User: A tryptophan on one of the target's helices lies against this nanobody's CDR2. The target is the UPF0225 protein ECA2332 from Gammaproteobacteria.

Target sequence: MSESCPCCSGLQYNACCQPYLTHAATAAEPAILMRSRYTAYVKHDVDYLIATWHPDLHPEKWRESLTESCQNSQWLGLTILATSPGKIPDEGYVEFAARYISEIDSQRTEVMRERSRFLRQHNRWYYIDGVHLQTGRNEPCPCGSGKKYKKCCGQ

Starting nanobody: QGQLVESGGGLVQPGGSLRLSCADAGSDFRTFSIGWYRQAPGKERELVARIISGVVKDYADFVKGRFTISRDNAKSTLYLQMNSLKPEDTAMYYCAKRLRATDDLDDAYWGQGTRVTVSA

Co-folded model of the target and the binder:
């Protein structure tokens, strides 16, 4: 039955990320892949995460660590902030903010803000790496609350 | 340039605990991985624990659930909670980050280290 997709697209899971996690469809753009990978973290789909990480990184070596990390993480939502092309058609970037429960204090939420790099190889997009972005204390919080970062996720 | 500053080391009895901190003072915070490494006298530096892509926690086998790596993004600080410490854990502990997946450890940015001594 339909549930809201964890990636916060506003669509139902079966009409958003499920086709990708079940391999019924292949992500045509980096942002689609990003949403599906976020949902895979929420659903602990380690096989999907490994399959969509660029194979040159040999992500299968992280299977046990990744499984444990998924089990110990609580994700609260995803916001896609921007997308941009790379220097070539087979390169793309997605900037996002992902909210999660603080590992330090379970009463607090945190945000991970990243500009992620994706490469297309053999007609498939893969996640490579990303840079973590700092949010200034007085900037709007990337979670979308409308509050300054220092009074929201940056407490 | 970002500076990594470790703290929290010290002398502790076997079975004790310490929490190491690594503060990253830089404002341009680009990281493929950030983690803890250690070096005992006469030995090579070895991985203790790292976070890859902000989510994958990769622990060395000798940790065996005794150490927990965590990150406070609001404070730009990496932590290593070390429990059940053994004399074999005595070492200088270094924080290091790699900016790109293609960078190797020679391209990592290292802190100056904090000493942990475990002895009766």
């Amino acid at each position: 039955m339909s549930e809201s997709c964890p990636c916060c697209s506003g669509l139902q899971y079966n009409a958003c990320c499920q086709p990708y996690l079940t391999h019924a469809a292949t992500a045509a753009e980096p942002a689609i892949l990003m949403r599906s990978r976020y949902t895979a973290y929420v659903k602990h789909d380690v096989d999907y995460l490994i399959a969509t990480w660029h194979p040159d990184l040999h992500p299968e070596k992280w299977r046990e660590s990744l499984t444990e990390s998924c089990q110990n993480s609580q994700w609260l939502g995803l916001t896609i902030l921007a997308t941009s092309p790379g220097k070539i058609p087979d390169e793309g970037y997605v900037e996002f903010a992902a909210r999660y429960i603080s590992e330090i204090d379970s009463q607090r939420t945190e945000v991970m803000r990243e500009r992620s790099r994706f490469l297309r190889q053999h007609n498939r997009w893969y996640y490579i790496d990303g840079v973590h972005l700092q949010t200034g204390r007085n900037e709007p919080c990337p979670c979308g609350s409308g509050k300054k970062y220092k009074k929201c996720c940056g407490q | 340039q970002g500076q990594l500053v470790e703290s929290g080391g010290g002398l502790v009895q076997p079975g004790g605990s310490l929490r190491l901190s690594c503060a990253d003072a830089g404002s341009d915070f680009r990281t493929f991985s950030i983690g803890w490494y250690r070096q005992a006298p006469g030995k090579e530096r070895e991985l203790v624990a790292r976070i890859i892509s902000g989510v994958v926690k990769d622990y060395a086998d000798f940790v065996k659930g005794r150490f927990t790596i965590s990150r406070d993004n609001a404070k730009s600080t990496l932590y290593l909670q070390m429990n059940s410490l053994k004399p074999e854990d005595t070492a200088m502990y270094y924080c290091a980050k790699r900016l790109r997946a293609t960078d190797d450890l020679d391209d990592a940015y290292w802190g100056q280290g904090t000493r942990v001594t475990v002895s009766a």

How do they meet?

Model: That is target Trp62, touching binder Ile52. CDR2 sits among aromatic side chains, CDR1 lies along a target strand, and the framework adds contacts. All structures and binding effects here are computed, not measured. Numbering is sequential along each chain, and residues are the binder's unless assigned to the target.

User: Take the best design so far as the reference. Will the target be bound less tightly after F29S/T31V?

Model: No, more tightly, by prediction, so this becomes the reference. In CDR1, Thr31 only grazes the target, whereas Val31 forms a backbone hydrogen bond with target Gly130. Position 29 makes little contact either way, and Asp28 gains a bond to target Gln134. Valine's liking for extended backbones may help, though neither change is isolated.

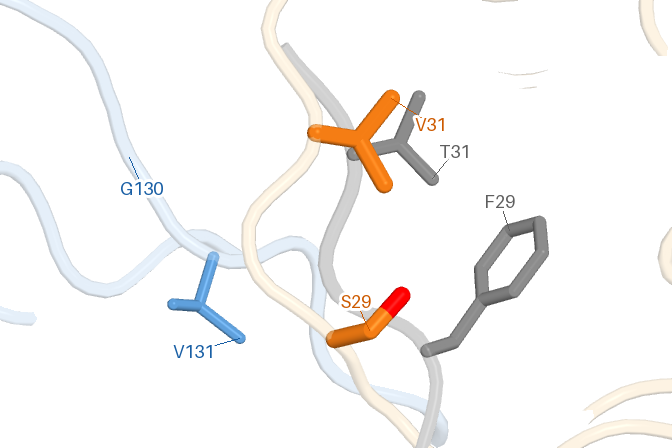
F29S/T31V beside target Gly130 and Val131, with old side chains gray and overlaid on the new pose, new ones orange and target residues blue. Each close-up shows one of several predicted models, with close polar atoms joined by dashes; the description keeps to bonds found in a majority of the models.

User: How does R30K/S53Y stack up against the reference?

Model: Roughly level in predicted binding, so the reference stays. Lys30 gives up arginine's contact with target Val131 but forms a salt bridge with target Asp129. Tyr53 keeps serine's contacts with target Trp53 and Tyr127 and adds target Trp62 and Asp129, while Val56 loses target Trp53. Gains and losses may cancel.

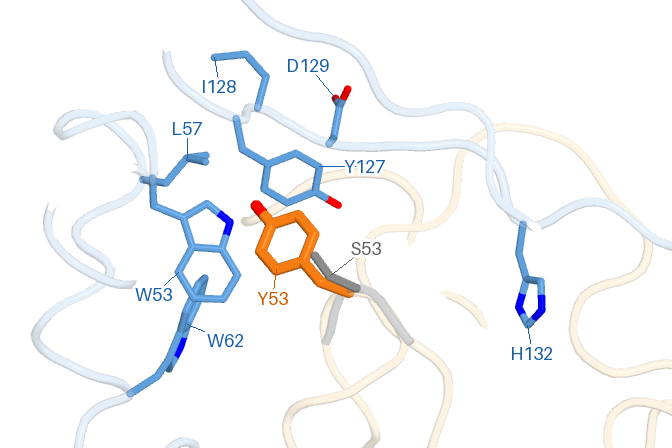
S53Y among target Trp53, Trp62, Tyr127 and Asp129.

User: Would R30K/S53Y/V56I/L99S tighten or loosen the grip?

Model: Tighten it, the predictions say, and all four carry forward. Ile56 retains valine's packing against target Trp53, Ser65 and Leu66 and also reaches target Trp62. Position 99 in CDR3 has no lasting contact before or after. Given the previous round, better filling by isoleucine is a plausible cause, although L99S could act indirectly.

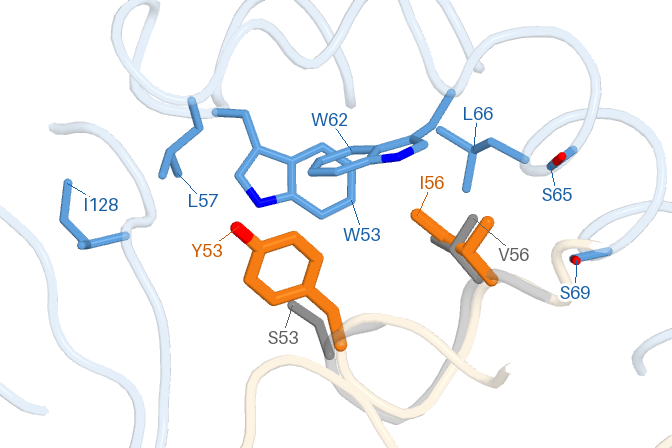
V56I and S53Y with target Trp53, Trp62, Ser65 and Leu66.

User: Does D28V/S29M/V55L/D58L leave binding intact?

Model: No, it impairs predicted binding. Val28 loses aspartate's hold on target Leu133 and Gln134, and the Lys30 salt bridge disappears. Met29 remains peripheral, Leu55 keeps valine's partners, and Leu58 newly meets target Trp62. The added hydrophobic contact apparently cannot repay the polar losses.

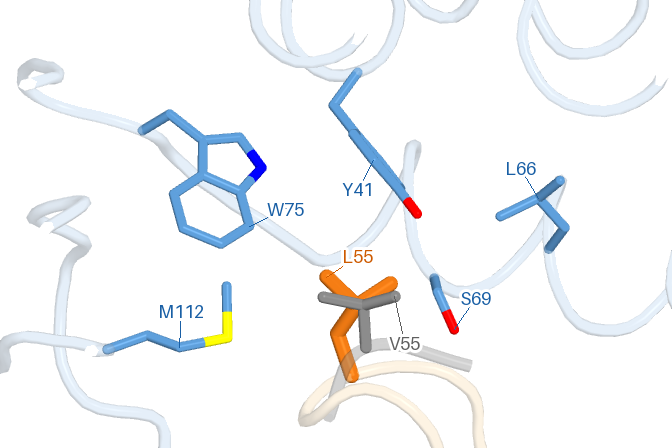
V55L beside target Tyr41, Trp75 and Met112.

User: Will the target be held less tightly after D28T/V31I/I52L/D58E?

Model: No, about equally tightly in the model, and the reference stands. Thr28 gives up target Leu133 and Gln134, Leu52 preserves the contact with target Trp62, and positions 31 and 58 only skim the surface before and after. Asp28's contacts therefore look dispensable in this combination.

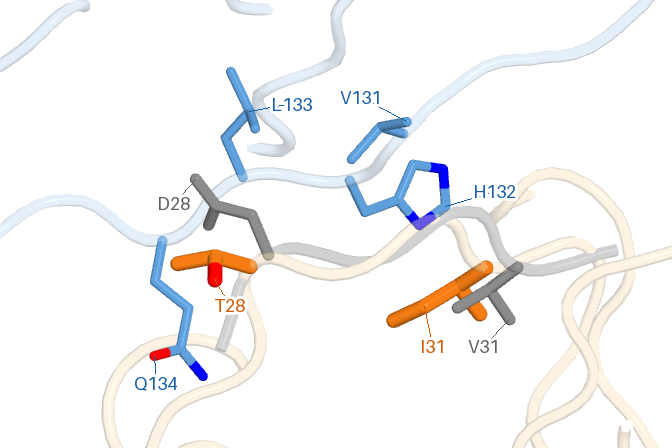
D28T and V31I near target Val131, Leu133 and Gln134.

User: How does D58E/R98F compare with the reference?

Model: Ahead on predicted binding, making it the new reference. Asp58 brushes target Ser65, while the longer Glu58 also approaches target Lys61 and Trp62, perhaps adding a weak charge attraction. Neither residue at 98 holds a target contact. Tyr53 exchanges packing against target Asp129 for a hydrogen bond to the backbone of target Ile128. These shifts do not clearly explain the gain.

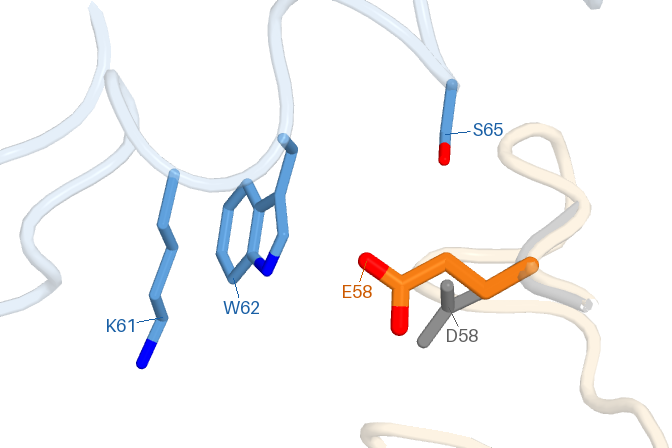
D58E near target Lys61, Trp62 and Ser65.

User: Would Y53M/I56W strengthen or loosen the grip?

Model: Loosen it greatly, by prediction. The variant cannot be placed reliably on the target, so its contacts are unknown. Tyr53 and Ile56 both lean on target Trp53 and Trp62, and removing one ring while inserting a larger one nearby may spoil that shared fit.

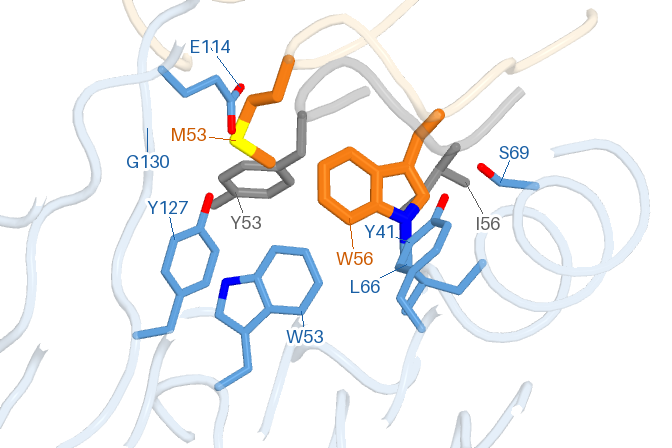
Y53M/I56W in an uncertain pose near target Trp53, Leu66 and Tyr127.

User: Does binding survive D28T/K30R/Y53N/V55I intact?

Model: No, computed binding falls sharply. Asn53 hydrogen-bonds to target Tyr127 but loses target Trp62 and Ile128. Ile55 keeps valine's contacts and Arg30 keeps the salt bridge, while Thr28 lets go of target Leu133 and Gln134. CDR1 also loses backbone bonds to target Gly130, His132 and Gln134, so the damage may involve both loops.

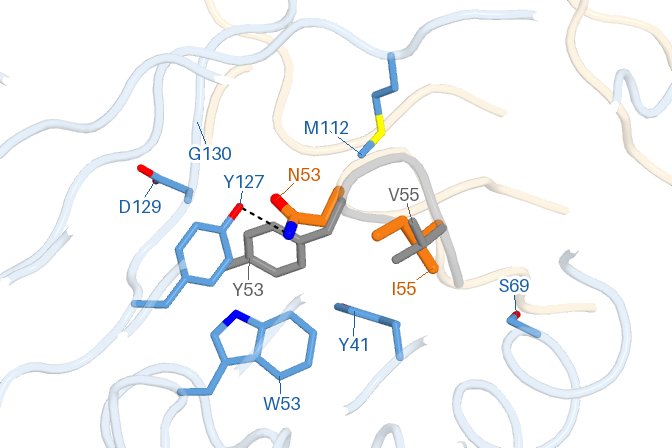
Y53N and V55I with target Tyr41, Trp53, Met112 and Tyr127.

User: Will binding be weaker after D28L/F32L/Y53V/E58Q?

Model: Yes, it is predicted to be much weaker. Leu32 and Val53 both lose the packing their aromatic predecessors make against target Trp62. Leu28 has no stable contact, Gln58 stays marginal, and CDR1 backbone bonds break. Stripping contacts from the tryptophan may contribute, but the changes cannot be separated.

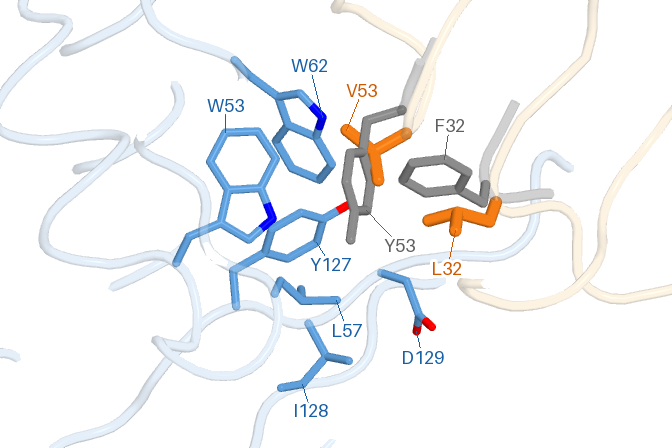
Y53V and F32L around target Trp53, Trp62 and Tyr127.

User: Where does G26D/V31A stand against the reference?

Model: Far behind in modelled binding. Asp26 loses glycine's backbone bond to target Gln134. Ala31 loses valine's packing against target His132 and its backbone bond to target Gly130. Glycine's flexibility and valine's strand preference may both help seat CDR1.

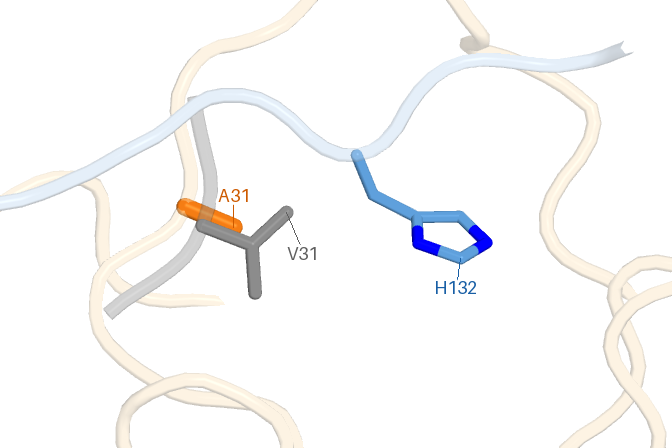
V31A beside target His132.

User: Would D28P/S29T/Y53F/E58D tighten or loosen the hold?

Model: Likely neither, going by the predictions, so it is not adopted. Phe53 lacks tyrosine's bond to target Ile128 but keeps its aromatic neighbors and adds target Leu57. Pro28 still touches target Leu133, Thr29 loses the backbone bond to target His132, and Asp58 remains peripheral. The ring at 53 seems to matter more than its hydroxyl.

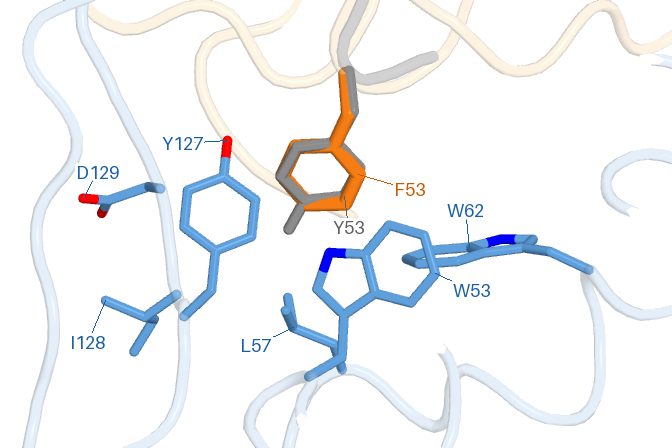
Y53F among target Trp53, Leu57, Trp62 and Tyr127.

User: Does G26Q/V55W leave binding intact?

Model: No, a large loss is predicted. Trp55 keeps valine's contacts with target Tyr41, Trp75 and Met112 and also presses on target Ser69 and Cys70. Gln26 loses the bond to target Gln134, and Ser29 its bond to target His132. Crowding at 55, a disturbed CDR1, or both could be responsible.

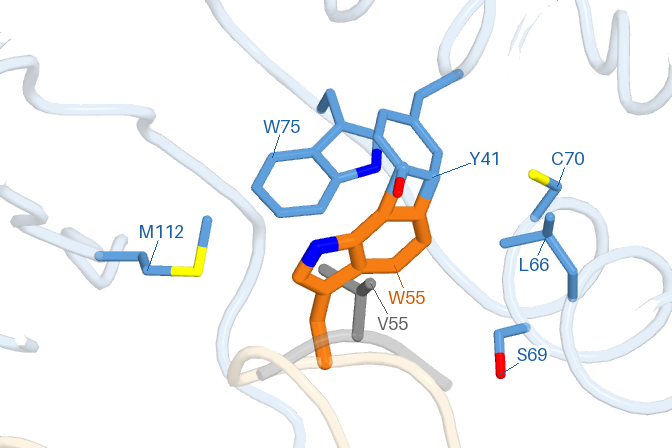
V55W with target Tyr41, Cys70, Trp75 and Met112.

User: Will the target be bound less tightly after S29Q/I52W?

Model: Yes, far less tightly in the model. Gln29 loses serine's backbone bond to target His132, although Val31 picks one up. Trp52 hardly reaches target Trp62, where isoleucine sits snugly, and Gly26 and Asp28 also lose contacts. The larger side chains may displace the loops.

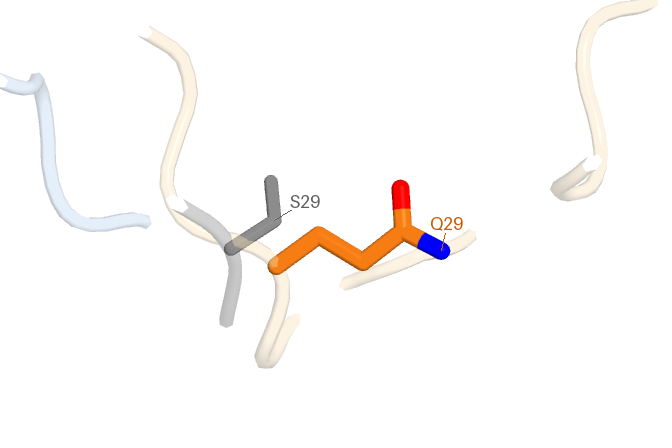
S29Q with the old binder overlaid on the new pose and no target residue near enough to draw.

User: How does I52L/Y53M measure up to the reference?

Model: Behind it in predicted binding. Leu52 still contacts target Trp62. Met53 retains tyrosine's aromatic neighbors but not its bond to target Ile128, and Val31 loses its bond to target Gly130. Since Leu52 and Phe53 each appear in level variants, replacing a rigid ring with a flexible chain is the likelier cost.

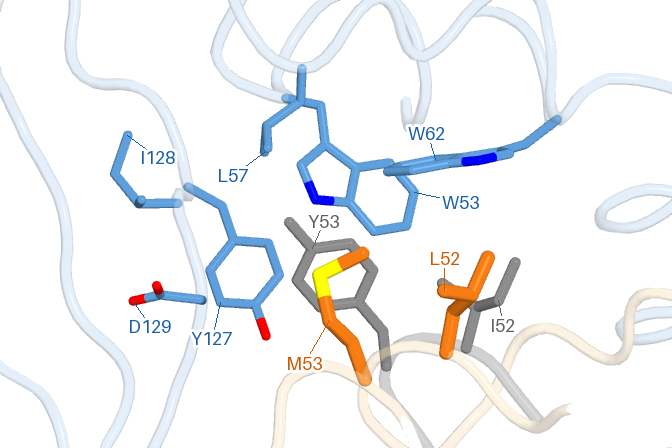
Y53M and I52L near target Trp53, Trp62 and Tyr127.

User: Would V55L/E58H tighten or relax the grip?

Model: It is expected to relax it considerably. Leu55 has the same partners as valine, His58 loses glutamate's light contact with target Lys61 and Trp62, and CDR1 loses backbone bonds to target Gly130 and His132. Shape at 55 or charge at 58 may matter, but the local contacts hardly explain so large a drop.

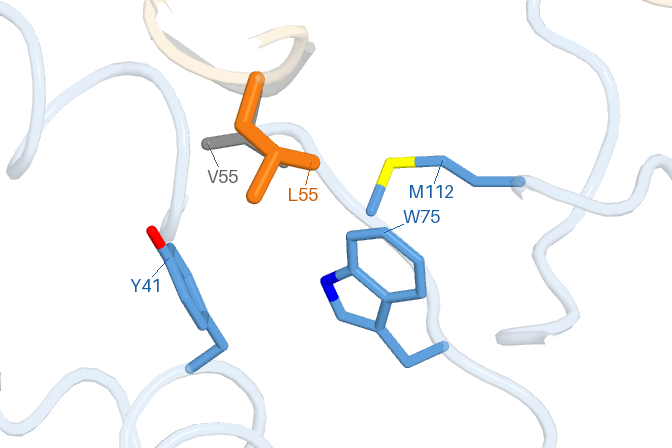
V55L against target Tyr41, Trp75 and Met112.

User: Is binding preserved with K30R/Y53G?

Model: No, predicted binding is severely impaired. Gly53 loses all of tyrosine's aromatic packing, and Arg30 rests on target Val131 without the salt bridge to target Asp129. CDR1 backbone bonds go too. An unfilled aromatic patch and a lost charge pair are both plausible causes.

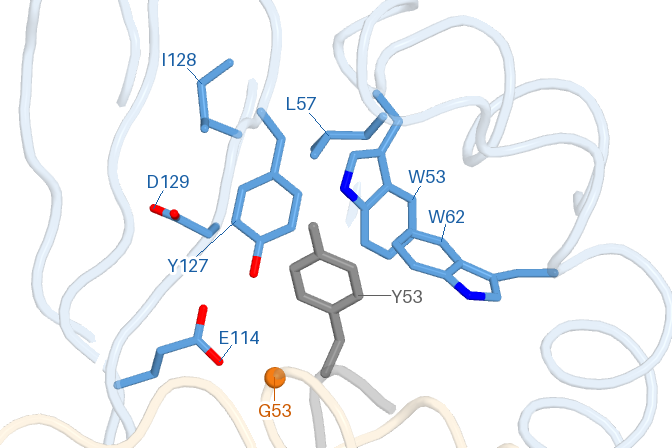
Y53G with target Trp53, Trp62, Glu114 and Tyr127.

User: Will the hold be weaker after D28I/Y53L?

Model: Yes, much weaker, as computed. Ile28 still touches target Leu133, but its side chain cannot hydrogen-bond to target Gln134. Leu53 contacts target Trp53 and Asp129 while losing target Trp62, Tyr127 and Ile128, and CDR1 again sheds backbone bonds. Hydrophobicity alone seems a poor substitute for a flat ring.

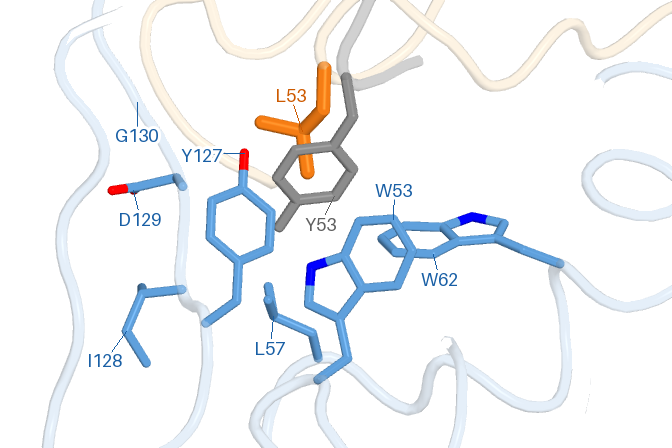
Y53L beside target Trp53, Trp62, Tyr127 and Asp129.

User: Which design is best overall?

Model: The one carrying F29S/R30K/T31V/S53Y/V56I/D58E/R98F/L99S. It is predicted to bind far better than the start, with a confidently modelled interface.

Its sequence: QGQLVESGGGLVQPGGSLRLSCADAGSDSKVFSIGWYRQAPGKERELVARIIYGVIKEYADFVKGRFTISRDNAKSTLYLQMNSLKPEDTAMYYCAKFSRATDDLDDAYWGQGTRVTVSA

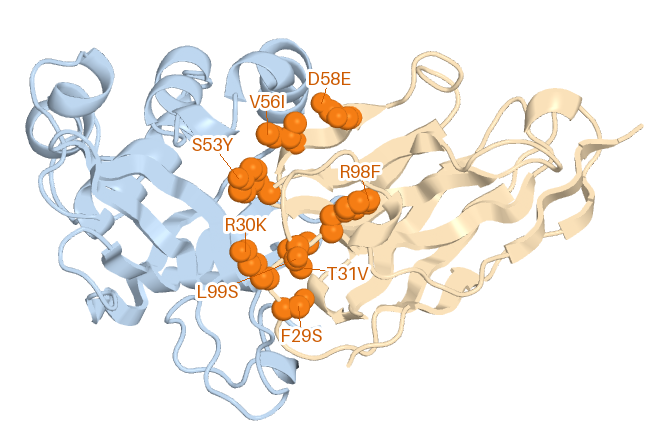
The whole complex, with the target pale blue, the binder pale orange and side chains that differ from the start as orange spheres.

User: What does this target want from a binder?

Model: The predictions favor a closely fitted cluster around target Trp53 and Trp62: tyrosine or phenylalanine at 53, isoleucine at 56, isoleucine or leucine at 52, and Phe32. The ring seems to depend on its neighbors, since adding it with only R30K brings no gain. Val55 suits the pocket of target Tyr41, Trp75 and Met112.

They also favor a CDR1 backbone paired with target Gly130 to Gln134, using Gly26, a small residue at 29 and a branched one at 31, with Lys30 near target Asp129. Position 58 does well when acidic. Lys57 and Asp72 form salt bridges with target Glu103 and Arg108, and Asn73 adds hydrogen bonds, though no round tests these.

The predictions discourage removing the ring at 53 from this cluster, enlarging Val55, replacing Gly26, or putting tryptophan at 52 or 56. Each warning is an inference from changes made in combination.